# Reading a nanobody's interface with ribosomal protein L29

The starting design is a 117-residue nanobody modelled against a largely helical surface of 50S ribosomal protein L29 from Kordia.

Target sequence: MIKQEDIQTMGKVELRRMLFGISRKEARIVMNTVIADCRKISEVEAKKRKLILRHEVLKVLDFFGFEVE

Starting design: EVQLVESGGGLVQPGGSLTLSCAASGFLLSENLVAWYRQAPGKKRELVAFISRDGDILYMDSVKGRFTISRDNAKNSVYLQMNSLRAEDTAVYYCAARIRTSDGTSWGQGTLVTVSS

This is the structural model for those sequences.
Amino acid sequence: MIKQEDIQTMGKVELRRMLFGISRKEARIVMNTVIADCRKISEVEAKKRKLILRHEVLKVLDFFGFEVE
Amino acid sequence: EVQLVESGGGLVQPGGSLTLSCAASGFLLSENLVAWYRQAPGKKRELVAFISRDGDILYMDSVKGRFTISRDNAKNSVYLQMNSLRAEDTAVYYCAARIRTSDGTSWGQGTLVTVSS
Repeated sequence: MIKQEDIQTMGKVELRRMLFGISRKEARIVMNTVIADCRKISEVEAKKRKLILRHEVLKVLDFFGFEVE
Repeated sequence: EVQLVESGGGLVQPGGSLTLSCAASGFLLSENLVAWYRQAPGKKRELVAFISRDGDILYMDSVKGRFTISRDNAKNSVYLQMNSLRAEDTAVYYCAARIRTSDGTSWGQGTLVTVSS
């Protein structure tokens, strides 16, 4: 269970640490897909970004089924 | 118009096999990350497997070695081959494409898989 107050714009490494049980490869693929889709850029460009915006963090969490209270 | 339609669900015995299909119209599955989810009665929806735009395939541990996801771009379809089925696999299975829409992720209607002796 993840608290709303812990959800903010953060680095990819920080978000990976929140994704218990998800491999680095799985997390990276989904993060970059979400960034690419939300910002309407290519996955090549998304791989270059360090930060994941708050609304993108929520989409990654939802993809993997993590609950947010 | 964007649609996803799942099919192939049914009643099977433990140890049996089923192939689920997800057909898309209005967009290309090859340009999207496509995931299978399932929801058992009284439980939360859970991720089963996904295939990335680049064709990377990942499975959750509960189905690894038993389920196989594949994509047929000519038919604009994604499949889930389910082998060695167990009672715990009983669920409604949903295909989802993680594309941006004003309403969020595009989902199909679901197809019921019942594994019962």

Structures and outcomes alike are computed, with no experiment behind them. Numbering is sequential along each chain, not by antibody convention, and residues are the binder's unless assigned to the target.

Leu33, Ala35, Leu47, Phe50 and Arg98 gather around target Phe63, whose backbone accepts a hydrogen bond from Tyr37. Around this cluster, Lys44, Arg53 and Arg98 pair with acidic target side chains.

## CDR2 and neighbouring CDR1

Arg53 forms salt bridges with target Asp37 and Glu43. Would one anticipate weaker predicted binding from the Arg53Asp mutant?

Result: Yes, far weaker binding is predicted, so the starting design stays. The mutant cannot be placed reliably, probably because attraction to the acidic patch becomes repulsion.

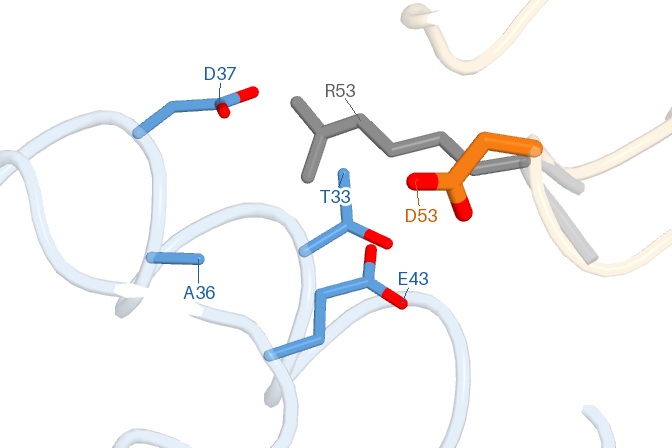
Arg53Asp on the earlier pose (old side chain gray, new orange), with target Asp37 and Glu43 in blue. Only one of the repeated predictions is pictured each time, with dashes for its possible hydrogen bonds; the discussion ignores those that don't recur across predictions.

Asp56 rests against target Ile29. What verdict would you give Asp56Glu?

Result: Favourable; predicted binding rises sharply, making this the best design so far. Glu56 keeps that contact, Met60 reaches target Glu26, and Arg98 pairs with target Asp37. With charge unchanged, the extra length may let the loop settle better.

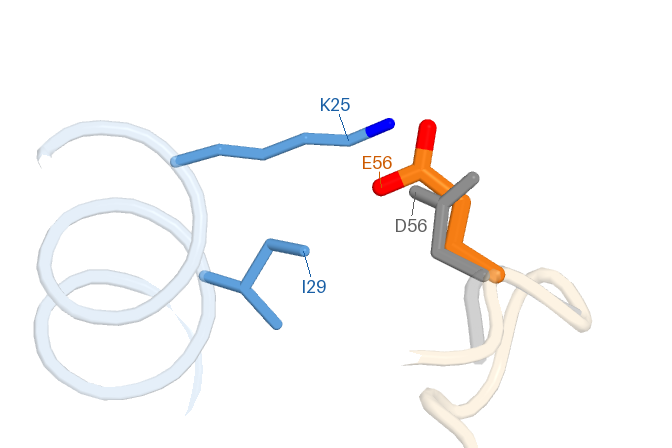
Asp56Glu beside target Lys25 and Ile29.

Phe50 nestles among target Glu26, Ile29, Val30 and Phe63. Is the predicted effect of Phe50Tyr on affinity positive, negative or null?

Result: Strongly negative in the model, and the edit is dropped. No dependable binding mode emerges. This mostly nonpolar site may accommodate an added hydroxyl poorly.

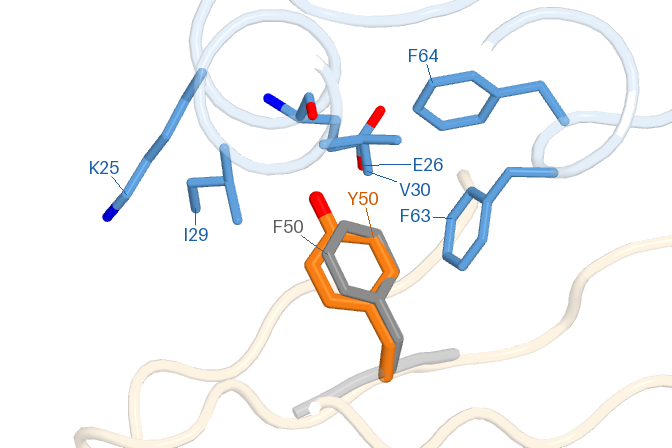
Phe50Tyr on the earlier pose, among target Glu26, Ile29, Val30 and Phe63.

Leu33 touches target Thr33 and, like Phe50, target Phe63. Would you expect Leu33His with Phe50Asn to loosen the binder's hold?

Result: Yes, the predicted hold loosens greatly, and neither edit is kept. Placement becomes uncertain. Both edits put polar groups in a hydrophobic cluster, a plausible cost that cannot be divided between them here.

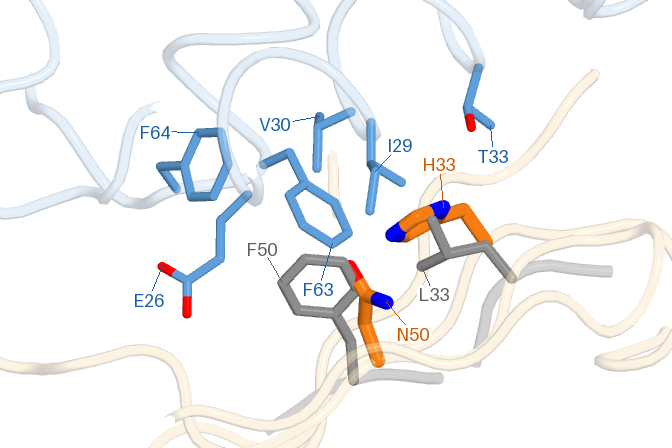
Leu33His and Phe50Asn with target Ile29, Val30, Thr33 and Phe63.

## Across the CDR loops

Leu58 lies against target Lys25, Glu26 and Ile29, while Thr105 has no lasting partner. Does Leu58Gly with Thr105Leu improve complementarity?

Result: Yes, modelled binding improves, and both edits carry forward. Gly58 only grazes target Glu26, but the backbones of Ile57 and Tyr59 now hydrogen-bond to target Lys25 and Glu26, respectively. Met60 reaches target Phe64, Arg98 loses target Asp37, and Leu105 stays unengaged. Removing bulk may let the strand approach, though neither edit is tested alone.

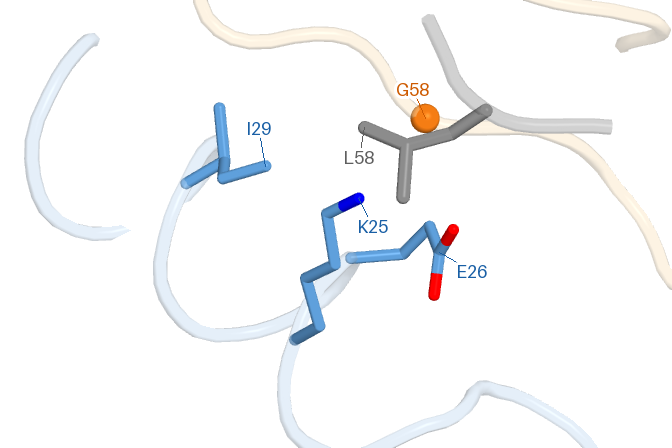
Leu58Gly beside target Lys25, Glu26 and Ile29.

Arg53 now pairs with target Glu43, while Arg98 pairs with target Asp62 and touches target Phe63. Would Arg53Val with Arg98Val be worth keeping?

Result: No, predicted binding declines. Val53 hardly reaches target Glu43, Val98 finds no steady partner, and Met60 loses target Glu26 and Phe64. The missing salt bridges are a likely cause.

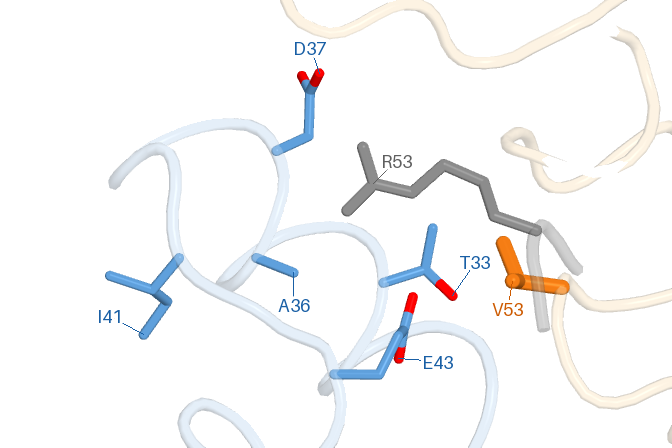
Arg53Val near target Asp37 and Glu43.

Asp54 touches target Glu43, and Gly58 skims target Glu26. Would Asp54Glu with Gly58Ser be predicted to bind less well than the best design so far?

Result: No, comparable binding is predicted, and the pair is not adopted. Glu54 bridges to target Lys47 but sits near the like-charged target Glu43; Ser58 contacts target Glu26. Arg98 and Arg100 gain polar contacts, while Tyr59 and Lys64 lose theirs to target Glu26. Gains and losses may cancel.

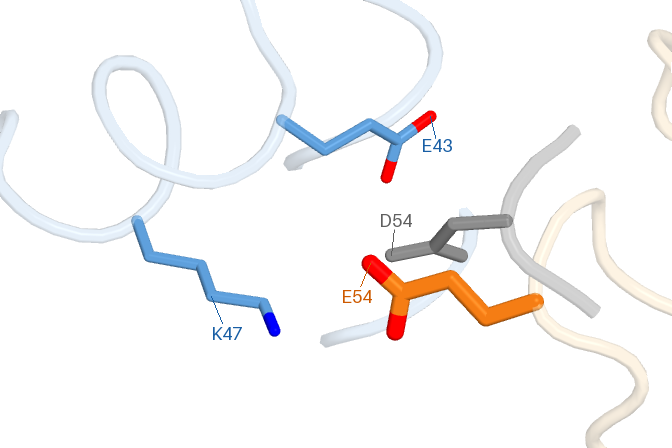
Asp54Glu with target Glu43 and Lys47.

Neither Glu31 nor Ser102 consistently touches the target. What verdict would you give Glu31Leu with Ser102Arg?

Result: Unfavourable; computed binding goes down, and both are dropped. Neither new side chain engages. Asp103 gains a salt bridge to target Lys59 as Arg98 loses one to target Asp62, which does not clearly explain the decline.

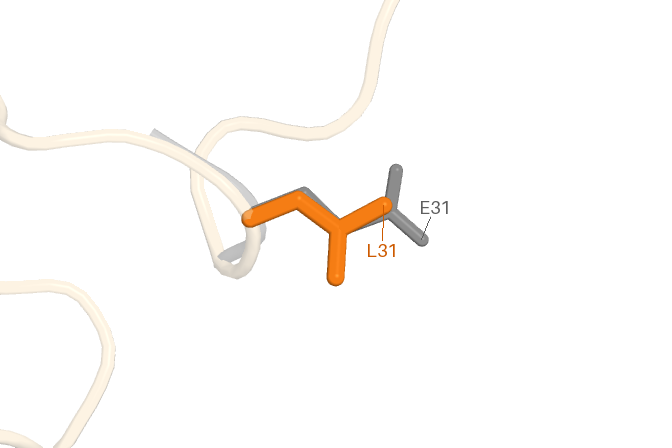
Glu31Leu, with no target residue close enough to draw.

## The hydrophobic centre and the acidic patch

Phe50 still contacts target Glu26, Ile29, Val30 and Phe63. Is the predicted effect of Phe50Lys positive, negative or null?

Result: Negative; expected affinity falls steeply, so phenylalanine stays. No convincing arrangement is found. Burying a charge probably costs more than pairing with target Glu26 could repay.

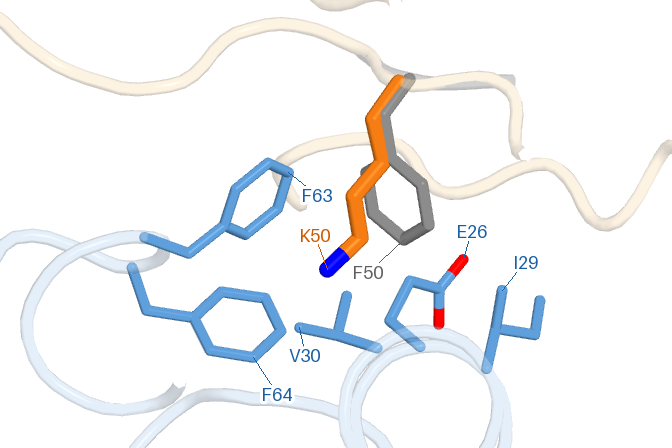
Phe50Lys on the earlier pose, among target Glu26, Ile29, Val30 and Phe63.

Beside the Phe50 site, the Tyr59 backbone hydrogen-bonds to target Glu26. Would you expect Phe50Tyr with Tyr59Lys to loosen the hold?

Result: Yes, the modelled hold is far looser, and the pair is discarded. Tyr50 fills the same site, adding contact with target Phe64 and a hydrogen bond to the backbone of target Glu26. However, positions 57 and 59 lose their backbone bonds and Met60 disengages. Accommodating the hydroxyl may displace this strand, consistent with the poor showing of Phe50Tyr alone.

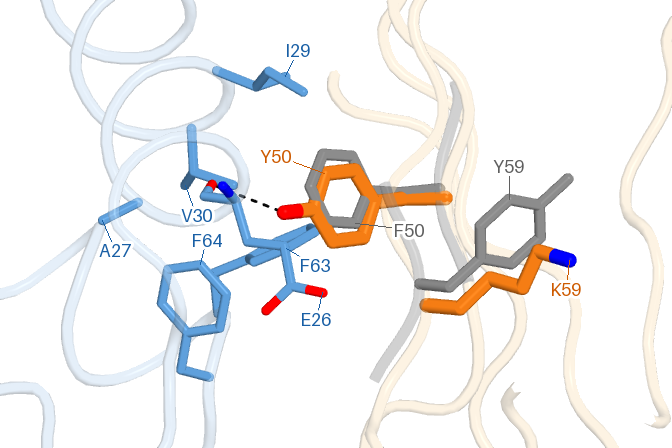
Phe50Tyr and Tyr59Lys with target Glu26, Ile29, Phe63 and Phe64.

Arg53 retains its salt bridge to target Glu43. Does Arg53Ala improve complementarity?

Result: No, predicted binding worsens greatly, and arginine stays. The mutant has no trustworthy placement. Every mutant lacking this positive charge suffers, suggesting that it matters, though the milder loss with the double valine mutant is unexplained.

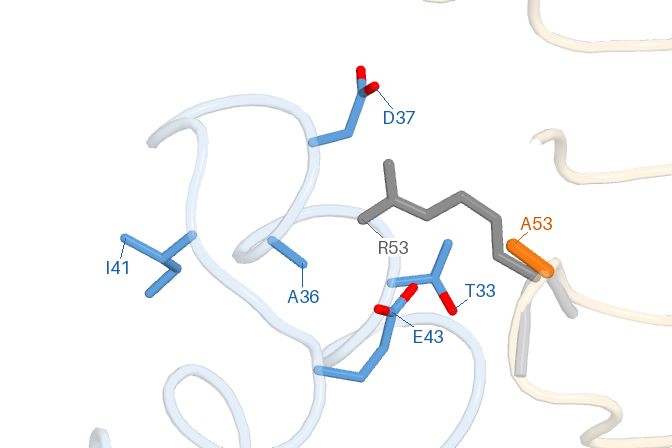
Arg53Ala on the earlier pose, near target Asp37 and Glu43.

Leu33 sits against target Thr33 and Phe63. Would Leu33His alone be worth keeping?

Result: No, computed binding declines sharply. His33 touches target Phe63 and hydrogen-bonds to target Asp62, but the binder sits differently. The polar ring seems a poor substitute for leucine's nonpolar fit.

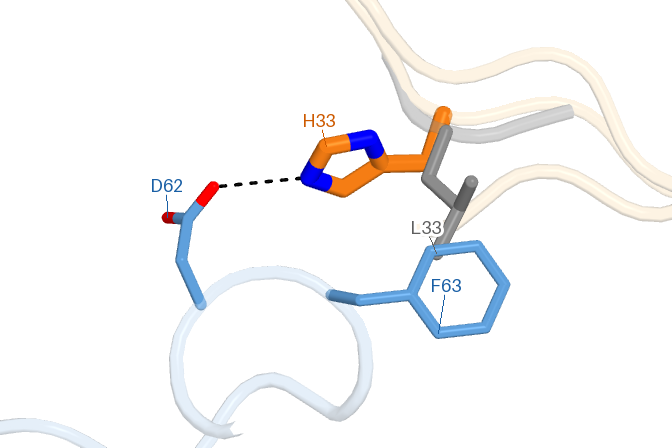
Leu33His with target Asp62 and Phe63, the old binder laid onto the new pose.

## CDR2 and CDR3

Asp54 lies against target Glu43, while Ser102 lacks a steady partner. Would one anticipate weaker predicted binding from Asp54Gly with Ser102Leu?

Result: No, better binding is predicted, and this becomes the best design so far. Neither new residue makes lasting contact. Elsewhere, Arg98 switches from target Asp62 to target Asp37, Asp103 pairs with target Lys59, and Leu105 meets target Phe63. Relieved repulsion at position 54, a resettled CDR3, or both could be responsible.

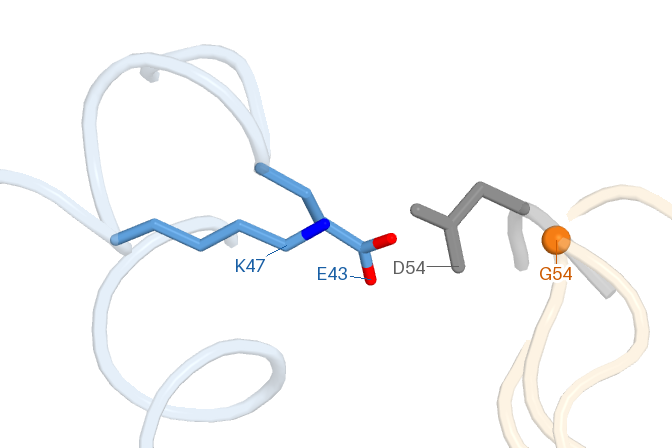
Asp54Gly near target Glu43 and Lys47.

Tyr59 holds target Glu26 through a backbone hydrogen bond. What verdict would you give Tyr59Lys alone?

Result: Neutral; predicted binding is about flat, and tyrosine stays. Lys59 preserves the bond, although Lys64 loses its salt bridge to target Glu26. The side chain may matter little provided the backbone stays in place.

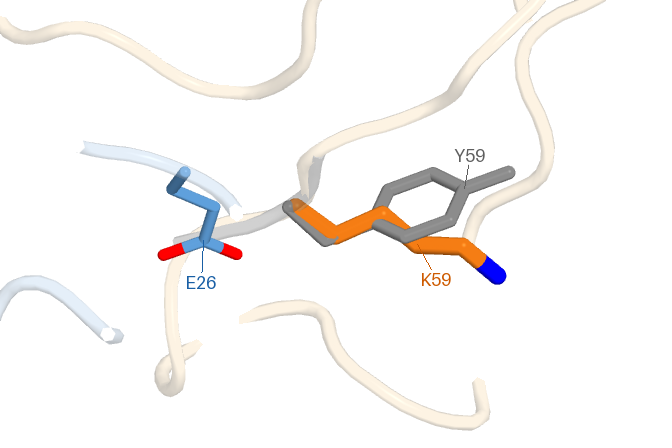
Tyr59Lys beside target Glu26.

Phe50 and Leu105 both touch target Phe63, with Phe50 also covering target Glu26, Ile29 and Val30. Is the predicted effect of Phe50Met with Leu105Phe positive, negative or null?

Result: Negative; modelled affinity falls, and neither is kept. Both replacements retain the same partners, so contacts alone give no explanation. Methionine may fill the site less snugly, or Phe105 may be too bulky.

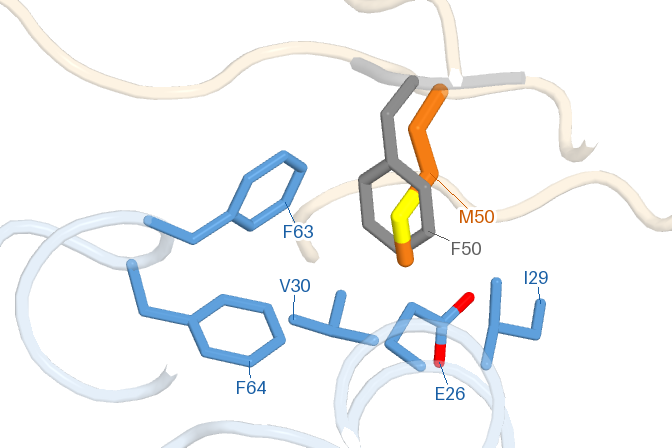
Phe50Met among target Glu26, Ile29, Val30 and Phe63.

The Tyr59 backbone bonds to target Glu26, and Asp103 forms a salt bridge with target Lys59. Would you expect Tyr59His with Asp103Arg to loosen the hold?

Result: Yes, it is predicted to loosen, and the pair is dropped. His59 merely brushes target Glu26, while Arg103 brings positive charge near target Lys59. Both the lost backbone bond and the repulsion could contribute.

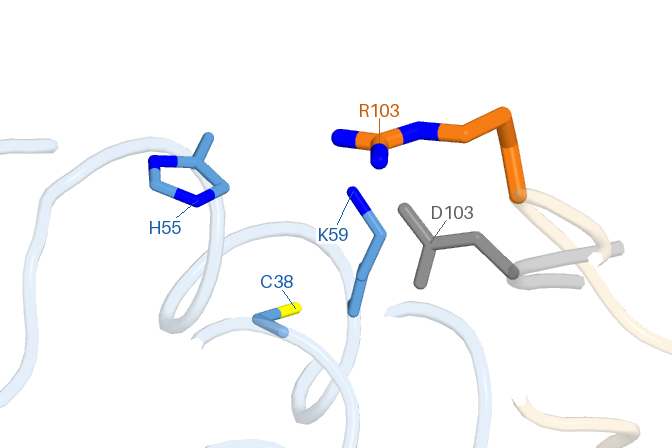
Asp103Arg near target Cys38, His55 and Lys59.

## The whole interface

The best design overall carries Asp54Gly, Asp56Glu, Leu58Gly, Ser102Leu and Thr105Leu. Its interface is confidently modelled, and its predicted binding is far better than the starting design's.

Final design: EVQLVESGGGLVQPGGSLTLSCAASGFLLSENLVAWYRQAPGKKRELVAFISRGGEIGYMDSVKGRFTISRDNAKNSVYLQMNSLRAEDTAVYYCAARIRTLDGLSWGQGTLVTVSS

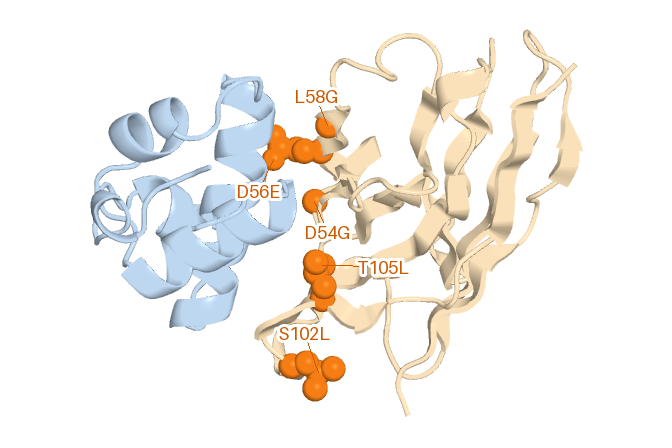
The final complex, target pale blue and binder pale orange, with side chains that differ from the start as orange spheres.

The predictions favour a nonpolar centre, with Phe50 against target Ile29, Val30 and Phe63, and Leu33, Ala35, Leu47 and Leu105 surrounding that last ring. They favour complementary charges around it: Arg53 facing target Asp37 and Glu43 and, on less direct evidence, Arg98 facing target Asp37 and Asp103 facing target Lys59. Glutamate is preferred to aspartate at position 56. Small residues at 54 and 58 accompany improvements, though only in paired edits, and the strand at 57 to 59 appears best kept within backbone-bonding reach of target Lys25 and Glu26.

The predictions argue against polar or charged replacements at 33 and 50, even tyrosine for phenylalanine, against removing the positive charge at 53, and against turning salt bridges into like-charge pairs.